# Fitting a nanobody to a DUF211 domain-containing protein

This site on a DUF211 domain-containing protein from Thermoprotei poses a mixed chemical problem. Aliphatic side chains from a helix and neighbouring strands lie among aspartates, so a binder has to cover a greasy surface while accommodating negative charge. All structures and binding outcomes here come from computation, and none is measured.

Target sequence: MKVAVVRVVFDVLKPRELDSTDLARSLCELNGVSLVNIVVREVDVRTETIRLIVEGADVDIDDVLDKLDEMGCAVRSIDSVTAKRQGEQQ

Starting nanobody (VHH): QWQLVESGGGLVQAGGSLRLSCTASGFTFSNRVMGWYRQTAGNEREWVAFILKRGIPAYADSVKGRFTISRDNAKNTVYLQMNSLKPEDTAVYYCAALERADEIVTGSSEVYWGQGTPVTVSS

In silico complex, binder last:
Amino acid sequence: MKVAVVRVVFDVLKPRELDSTDLARSLCELNGVSLVNIVVREVDVRTETIRLIVEGADVDIDDVLDKLDEMGCAVRSIDSVTAKRQGEQQ
Amino acid sequence: QWQLVESGGGLVQAGGSLRLSCTASGFTFSNRVMGWYRQTAGNEREWVAFILKRGIPAYADSVKGRFTISRDNAKNTVYLQMNSLKPEDTAVYYCAALERADEIVTGSSEVYWGQGTPVTVSS
């Protein structure tokens, strides 16, 4: 019986020049990720504060954090982590 | 040999504050995801707050805005400041050291635990 992370909410500072759609596409390429939602909260001269929601069958939090760092984003906190018990399927 | 020593638990009135500490030895503290679970009698252990290797905090929804986690890598210590305590926060609080962030919720067969420090919040 396994438990997998299926949804994580991050509070993120994103560079202004990084397009949110490019970020979402890049994150969707990660194994175990099937849906990414980005809500822009505040916009400043150089950065945007976003609420980032990552969902999937088996989300690897460290993979998401590594990708965000690679793309120049700073994660301020993890605001929600949802897990689902698996292995009870037919 | 690994060791996690918790302190700071006790009895407190609702609305009060407590500060939990956990000091680690026998492993490289800076390479671990550190934090706290809690457990009430007859229930599964639930995660409370963790702080990642990079210093990024994670909070369970039930404690967000009331609890603050921090770490001092020079002292091998993780702290949990618990404010605005409620009777439902009553539990035994366990310090834990994890290798990966996912283990906060997926569990691990080899999590290192302290003995637990009881917290009672009276109305």

Numbering is sequential along each chain and follows no antibody scheme. At the start, the binder's CDR2 lies against target L65, D66, V75, S77 and I78, while CDR3 reaches target V3, A4, D60, I61, V81 and A83. Each design is made from, and compared with, the best so far, called the parent.

## Design 1: K53->S and S109->D

Swapping K53->S in CDR2 and S109->D in CDR3 gives a better predicted binder. Neither position holds a steady target contact before or after. Elsewhere, binder I56 gains packing against target I78, and binder R54 loses its hydrogen bond to the target L65 backbone. Neither swap can be credited alone, and both carry forward.

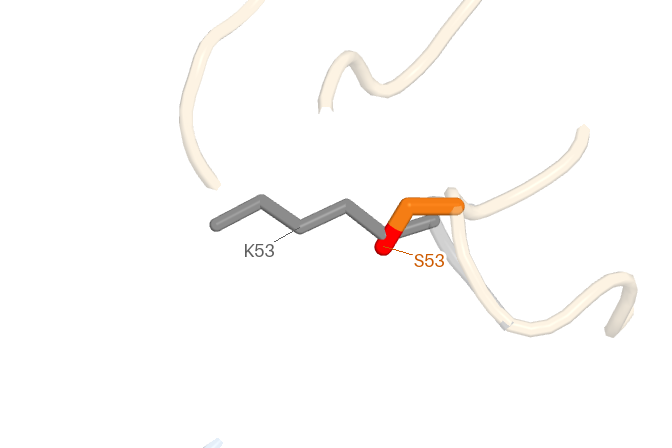
K53->S, with the old side chain gray and the new one orange; target residues, blue in close-ups, are too distant to appear here. Dashes in these pictures mark polar contacts in a single prediction; the description keeps to bonds found in a majority of the models.

## Design 2: E103->D

With E103->D in CDR3, predicted affinity increases. The side chain keeps its charge and shortens, and neither version engages the target. The only new proximity, between binder D102 and target D58, pairs like charges, so the contacts do not explain the gain. This design becomes the parent.

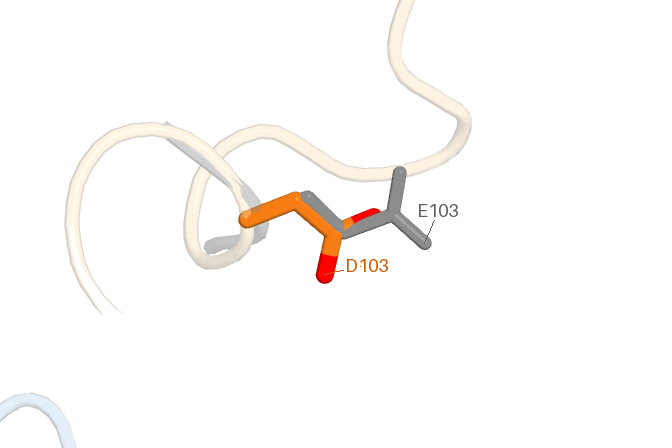
E103->D, with no target residue near enough to draw.

## Design 3: A58->G

The CDR2 swap A58->G makes predicted binding weaker. Alanine's methyl group rests against target I78, which glycine only grazes. Binder F50 picks up contact with that isoleucine, but apparently does not make up for the missing methyl or glycine's added flexibility. The parent keeps A58.

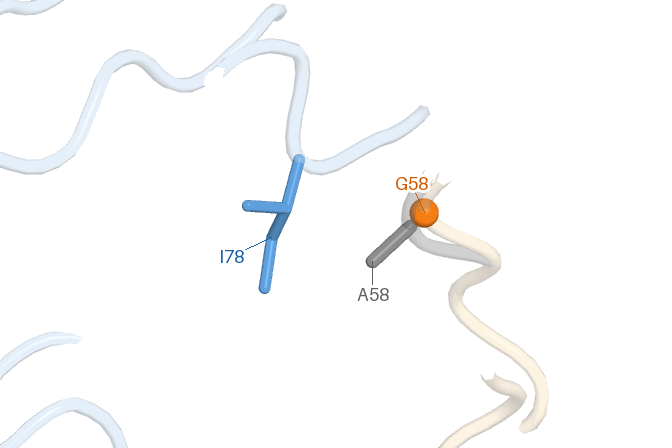
A58->G beside target I78.

## Design 4: R54->M and A101->I

Combining R54->M in CDR2 with A101->I in CDR3 yields a far poorer predicted binder. In the parent, R54 lies against target L65 and forms a salt bridge with target D66, while A101 touches target I61. The variant cannot be placed reliably on the target. Lost charge pairing and crowding by isoleucine are both plausible causes, and neither swap is kept.

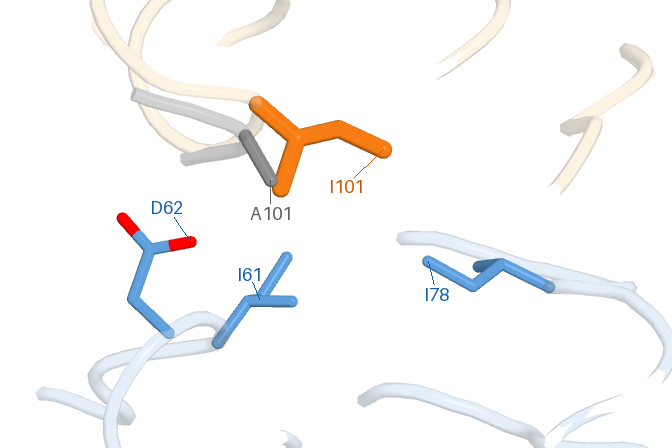
A101->I with target I61, D62 and I78.

## Design 5: R54->Q

Predicted affinity decreases sharply with R54->Q alone. Again no trustworthy bound arrangement emerges. Glutamine can form hydrogen bonds, but is shorter than arginine and neutral, which suggests that reaching target D66 with a positive charge matters. R54 stays.

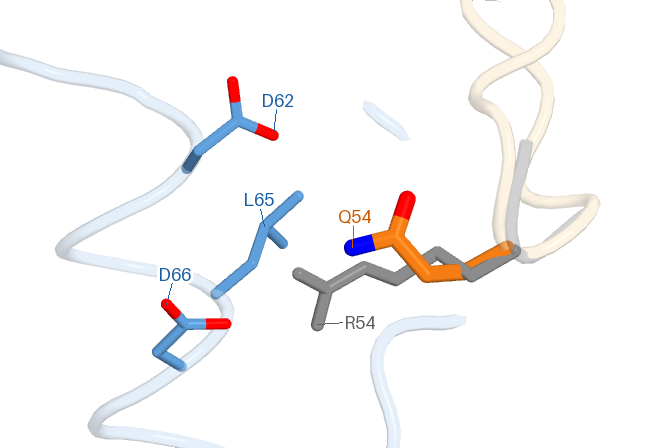
R54->Q laid onto the parent's pose, with target D62, L65 and D66.

## Design 6: D102->N

After D102->N in CDR3, predicted binding is stronger. The aspartate sits against target V5, D60 and I61 and hydrogen-bonds to the I61 backbone, but its charge lies close to target D58, D60 and D62. Asparagine retains the V5 and I61 contacts and adds a hydrogen bond to the target V59 backbone. Binder R54 also regains its bond to the target L65 backbone.

The likely benefit is that an amide of similar size removes repulsion and supplies a hydrogen-bond donor. N102 joins the parent.

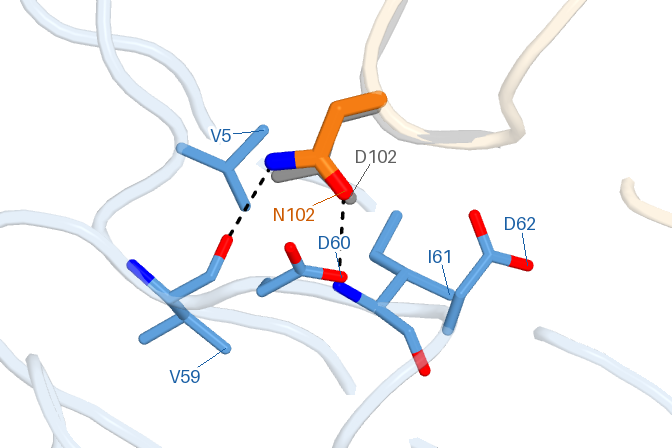
D102->N among target V5, V59, D60, I61 and D62.

## Design 7: A58->G and V111->T

Together, A58->G and V111->T leave predicted affinity about the same. Glycine again scarcely reaches target I78, against which binder F50 gains packing and binder L52 loses it. Binder R54 loses its hydrogen bond to target L65. Position 111 in CDR3 has no steady target contact either way, so it is unclear why glycine is tolerated this time. The parent stands.

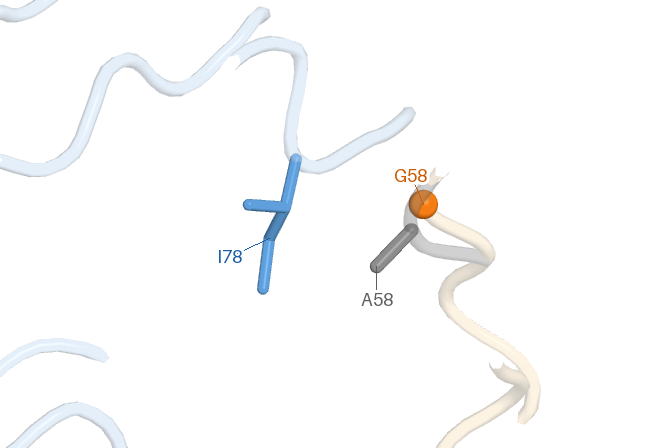
A58->G next to target I78.

## Design 8: L98->A

The CDR3 swap L98->A produces a comparable predicted binder. Neither residue contacts the target steadily, yet the interface shifts. Binder E44 forms a salt bridge with target R85, and binder F50 meets target I61 and I78. Meanwhile, binder L52 leaves target I78, and binder R54 loses its packing and hydrogen bond to target L65. These changes may cancel out. The swap is not carried forward.

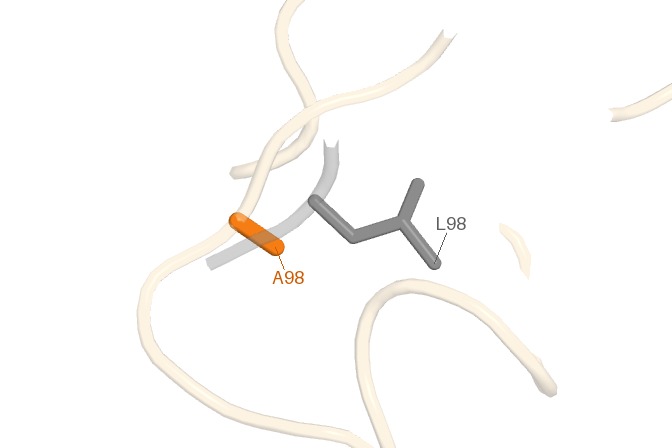
L98->A, with no target residue within drawing range.

## Design 9: R32->Y and A58->G

Pairing R32->Y in CDR1 with A58->G lowers predicted affinity. Neither residue at position 32 engages the target. Glycine's contact with target I78 fades, binder F50 replaces L52 against that residue, and binder R54 loses its hydrogen bond to target L65. The same changes accompany the neutral result of design 7, so they cannot fully explain this decline. Both swaps are dropped.

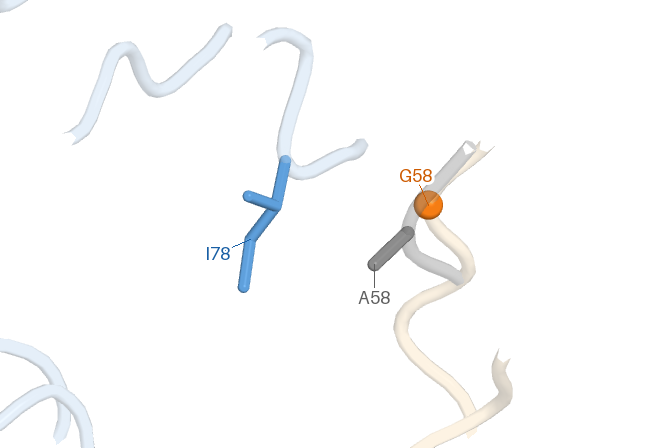
A58->G and the nearby target I78.

## Design 10: V105->L

V105->L in CDR3 makes a poorer predicted binder. Leucine keeps valine's contacts with target V81 and A83 and extends to T82, but binder A101 loses a backbone hydrogen bond to target D62. The longer side chain may nudge the loop out of position, at a cost that outweighs the extra contact. The parent retains valine.

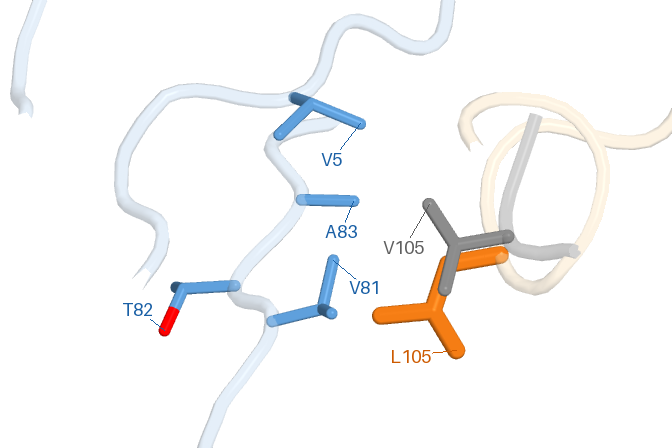
V105->L with target V5, V81, T82 and A83.

## Design 11: I104->L

With I104->L in CDR3, predicted binding is much weaker. Neither isomer has a lasting target contact, and the contacts offer no explanation. One possibility is that isoleucine's branching close to the backbone helps shape the loop between binder N102 and V105. I104 stays.

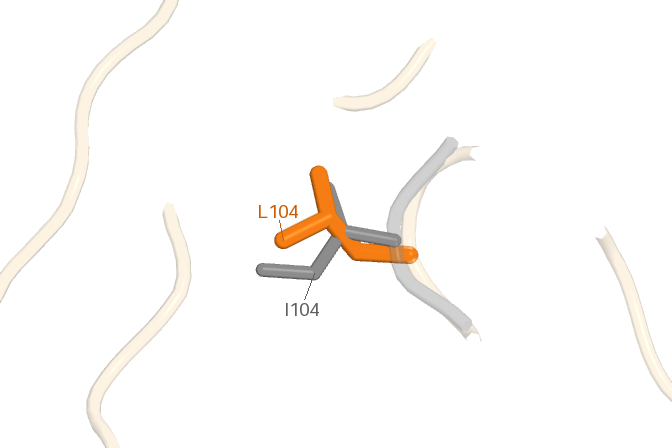
I104->L, with no target residue close enough to show.

## Design 12: P57->H

Predicted affinity falls steeply on swapping P57->H in CDR2. Proline rests on target S77 and shares a backbone hydrogen bond with target I78, whereas histidine only brushes both. Binder L52 loses target I78 and binder R54 loses target L65, despite new packing of binder F50 on target I78 and binder N102 on target D60. Proline's ring may hold CDR2 in a shape that suits this strand. The parent is unchanged.

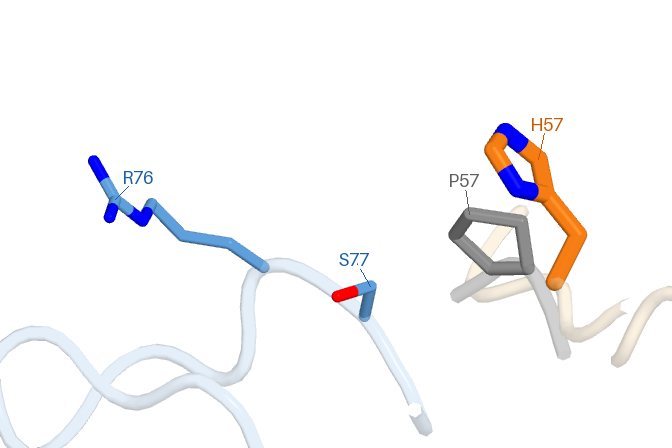
P57->H beside target R76 and S77.

## Design 13: R32->Y and V111->T

The pair R32->Y and V111->T makes little difference to predicted binding. Neither position touches the target consistently before or after, which fits their tolerance of these swaps. Neither is adopted.

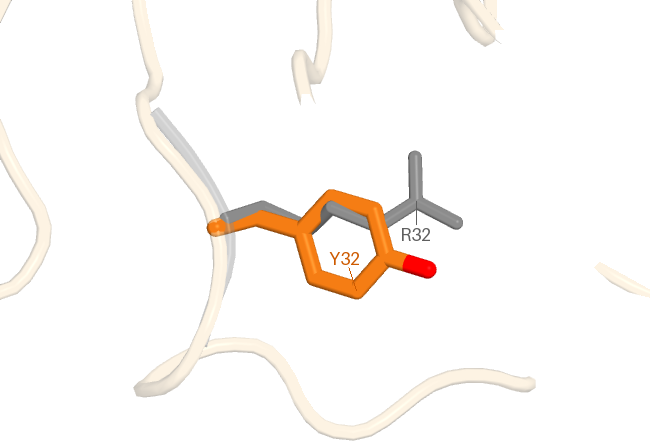
R32->Y, with the target too far away to draw.

## Design 14: P57->F and Y59->F

Introducing P57->F and Y59->F into CDR2 gives a much poorer predicted binder. F57 preserves the packing on target S77 and the backbone bond with target I78. F59, however, loses tyrosine's backbone bond with I78 and only skims target I78 and D79. Binder L52's packing on I78 and binder R54's hydrogen bond to target L65 also disappear.

The bond lost at position 59 does not involve tyrosine's hydroxyl, which suggests a shifted backbone. Either swap could cause that, and both are discarded.

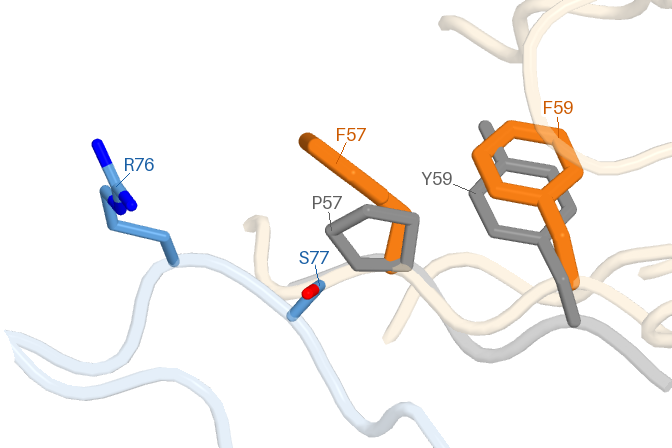
P57->F and Y59->F, with target R76 and S77.

## Design 15: R54->Y and Y59->M

Predicted binding is far weaker with R54->Y and Y59->M. Y54 keeps none of arginine's contacts with target L65 and D66, and M59 loses the backbone bond with target I78. Binder I56 also comes away from target L65 and I78. Losing arginine probably contributes, given design 5, although this pair does not separate the effects. The parent remains.

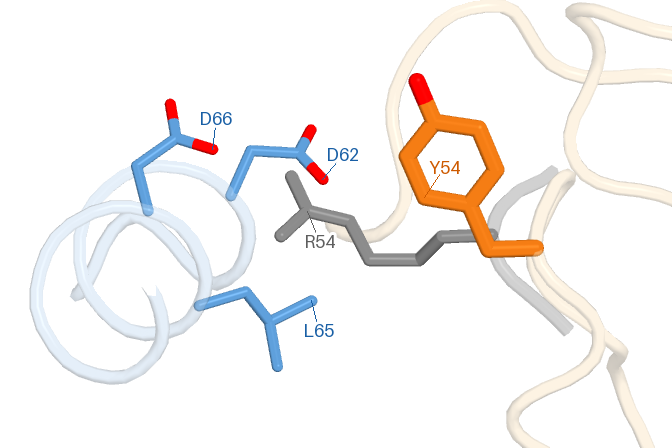
R54->Y with target D62, L65 and D66.

## Design 16: R54->N

On its own, R54->N greatly decreases predicted affinity. Arginine's packing and hydrogen bond at target L65 and its salt bridge with target D66 give way to a complex too uncertain to interpret. Like methionine, glutamine and tyrosine, asparagine lacks a positive charge, a plausible common cause. The swap is not kept.

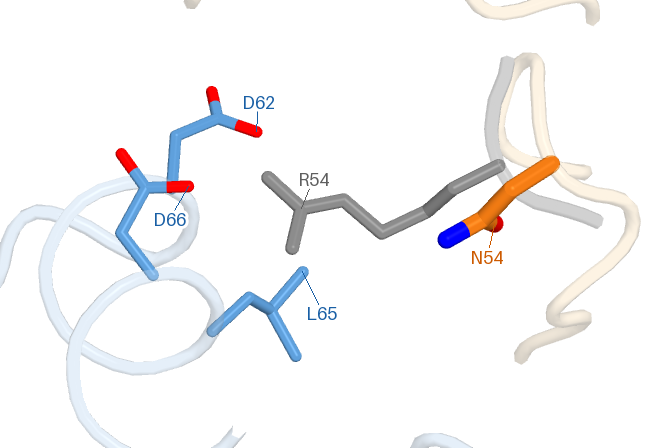
R54->N superimposed on the parent's pose, with target D62, L65 and D66.

## The resulting nanobody

Design 6 is the best overall, carrying K53->S, D102->N, E103->D and S109->D. It is a far better predicted binder than the start, and its interface is modelled with confidence.

Final sequence: QWQLVESGGGLVQAGGSLRLSCTASGFTFSNRVMGWYRQTAGNEREWVAFILSRGIPAYADSVKGRFTISRDNAKNTVYLQMNSLKPEDTAVYYCAALERANDIVTGSDEVYWGQGTPVTVSS

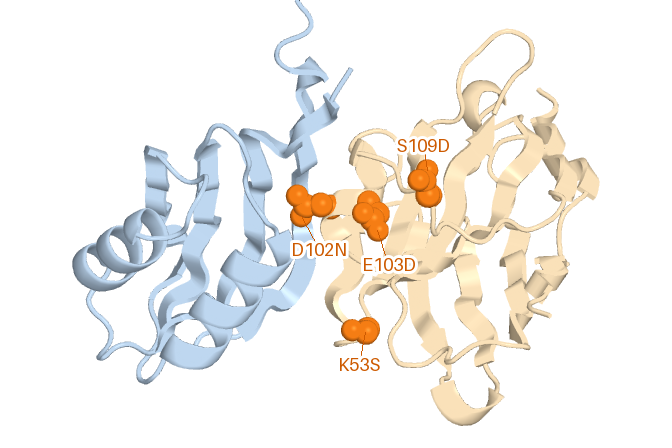
The final complex, with the target pale blue, the binder pale orange and side chains that differ from the start as orange spheres.

## What this target wants from a binder

In CDR2, the predictions favor arginine at 54, whose long, positive side chain lies on target L65 and pairs with D66. Hydrophobic binder L52, I56 and A58 gather around target I78, while binder P57 and Y59 hydrogen-bond to its backbone. From the framework, W47 meets target V81 and K64 meets target D79.

In CDR3, they favor a neutral amide at 102, bonding to the backbone of target V59 and I61, alongside binder R100 paired with target D60. Compact binder A101, V105 and T106 cover aliphatic target residues. Several of these positions, including 56, 100 and 106, are never varied, so their roles rest on modelled contacts alone.

The predictions disfavor neutral replacements for binder R54, a negative charge at 102 and bulky aromatic rings in place of P57. Glycine at 58 is neutral at best. Even conservative swaps call for care: leucine weakens predicted binding at 105, and does so greatly at 104, which has no steady contact with the target.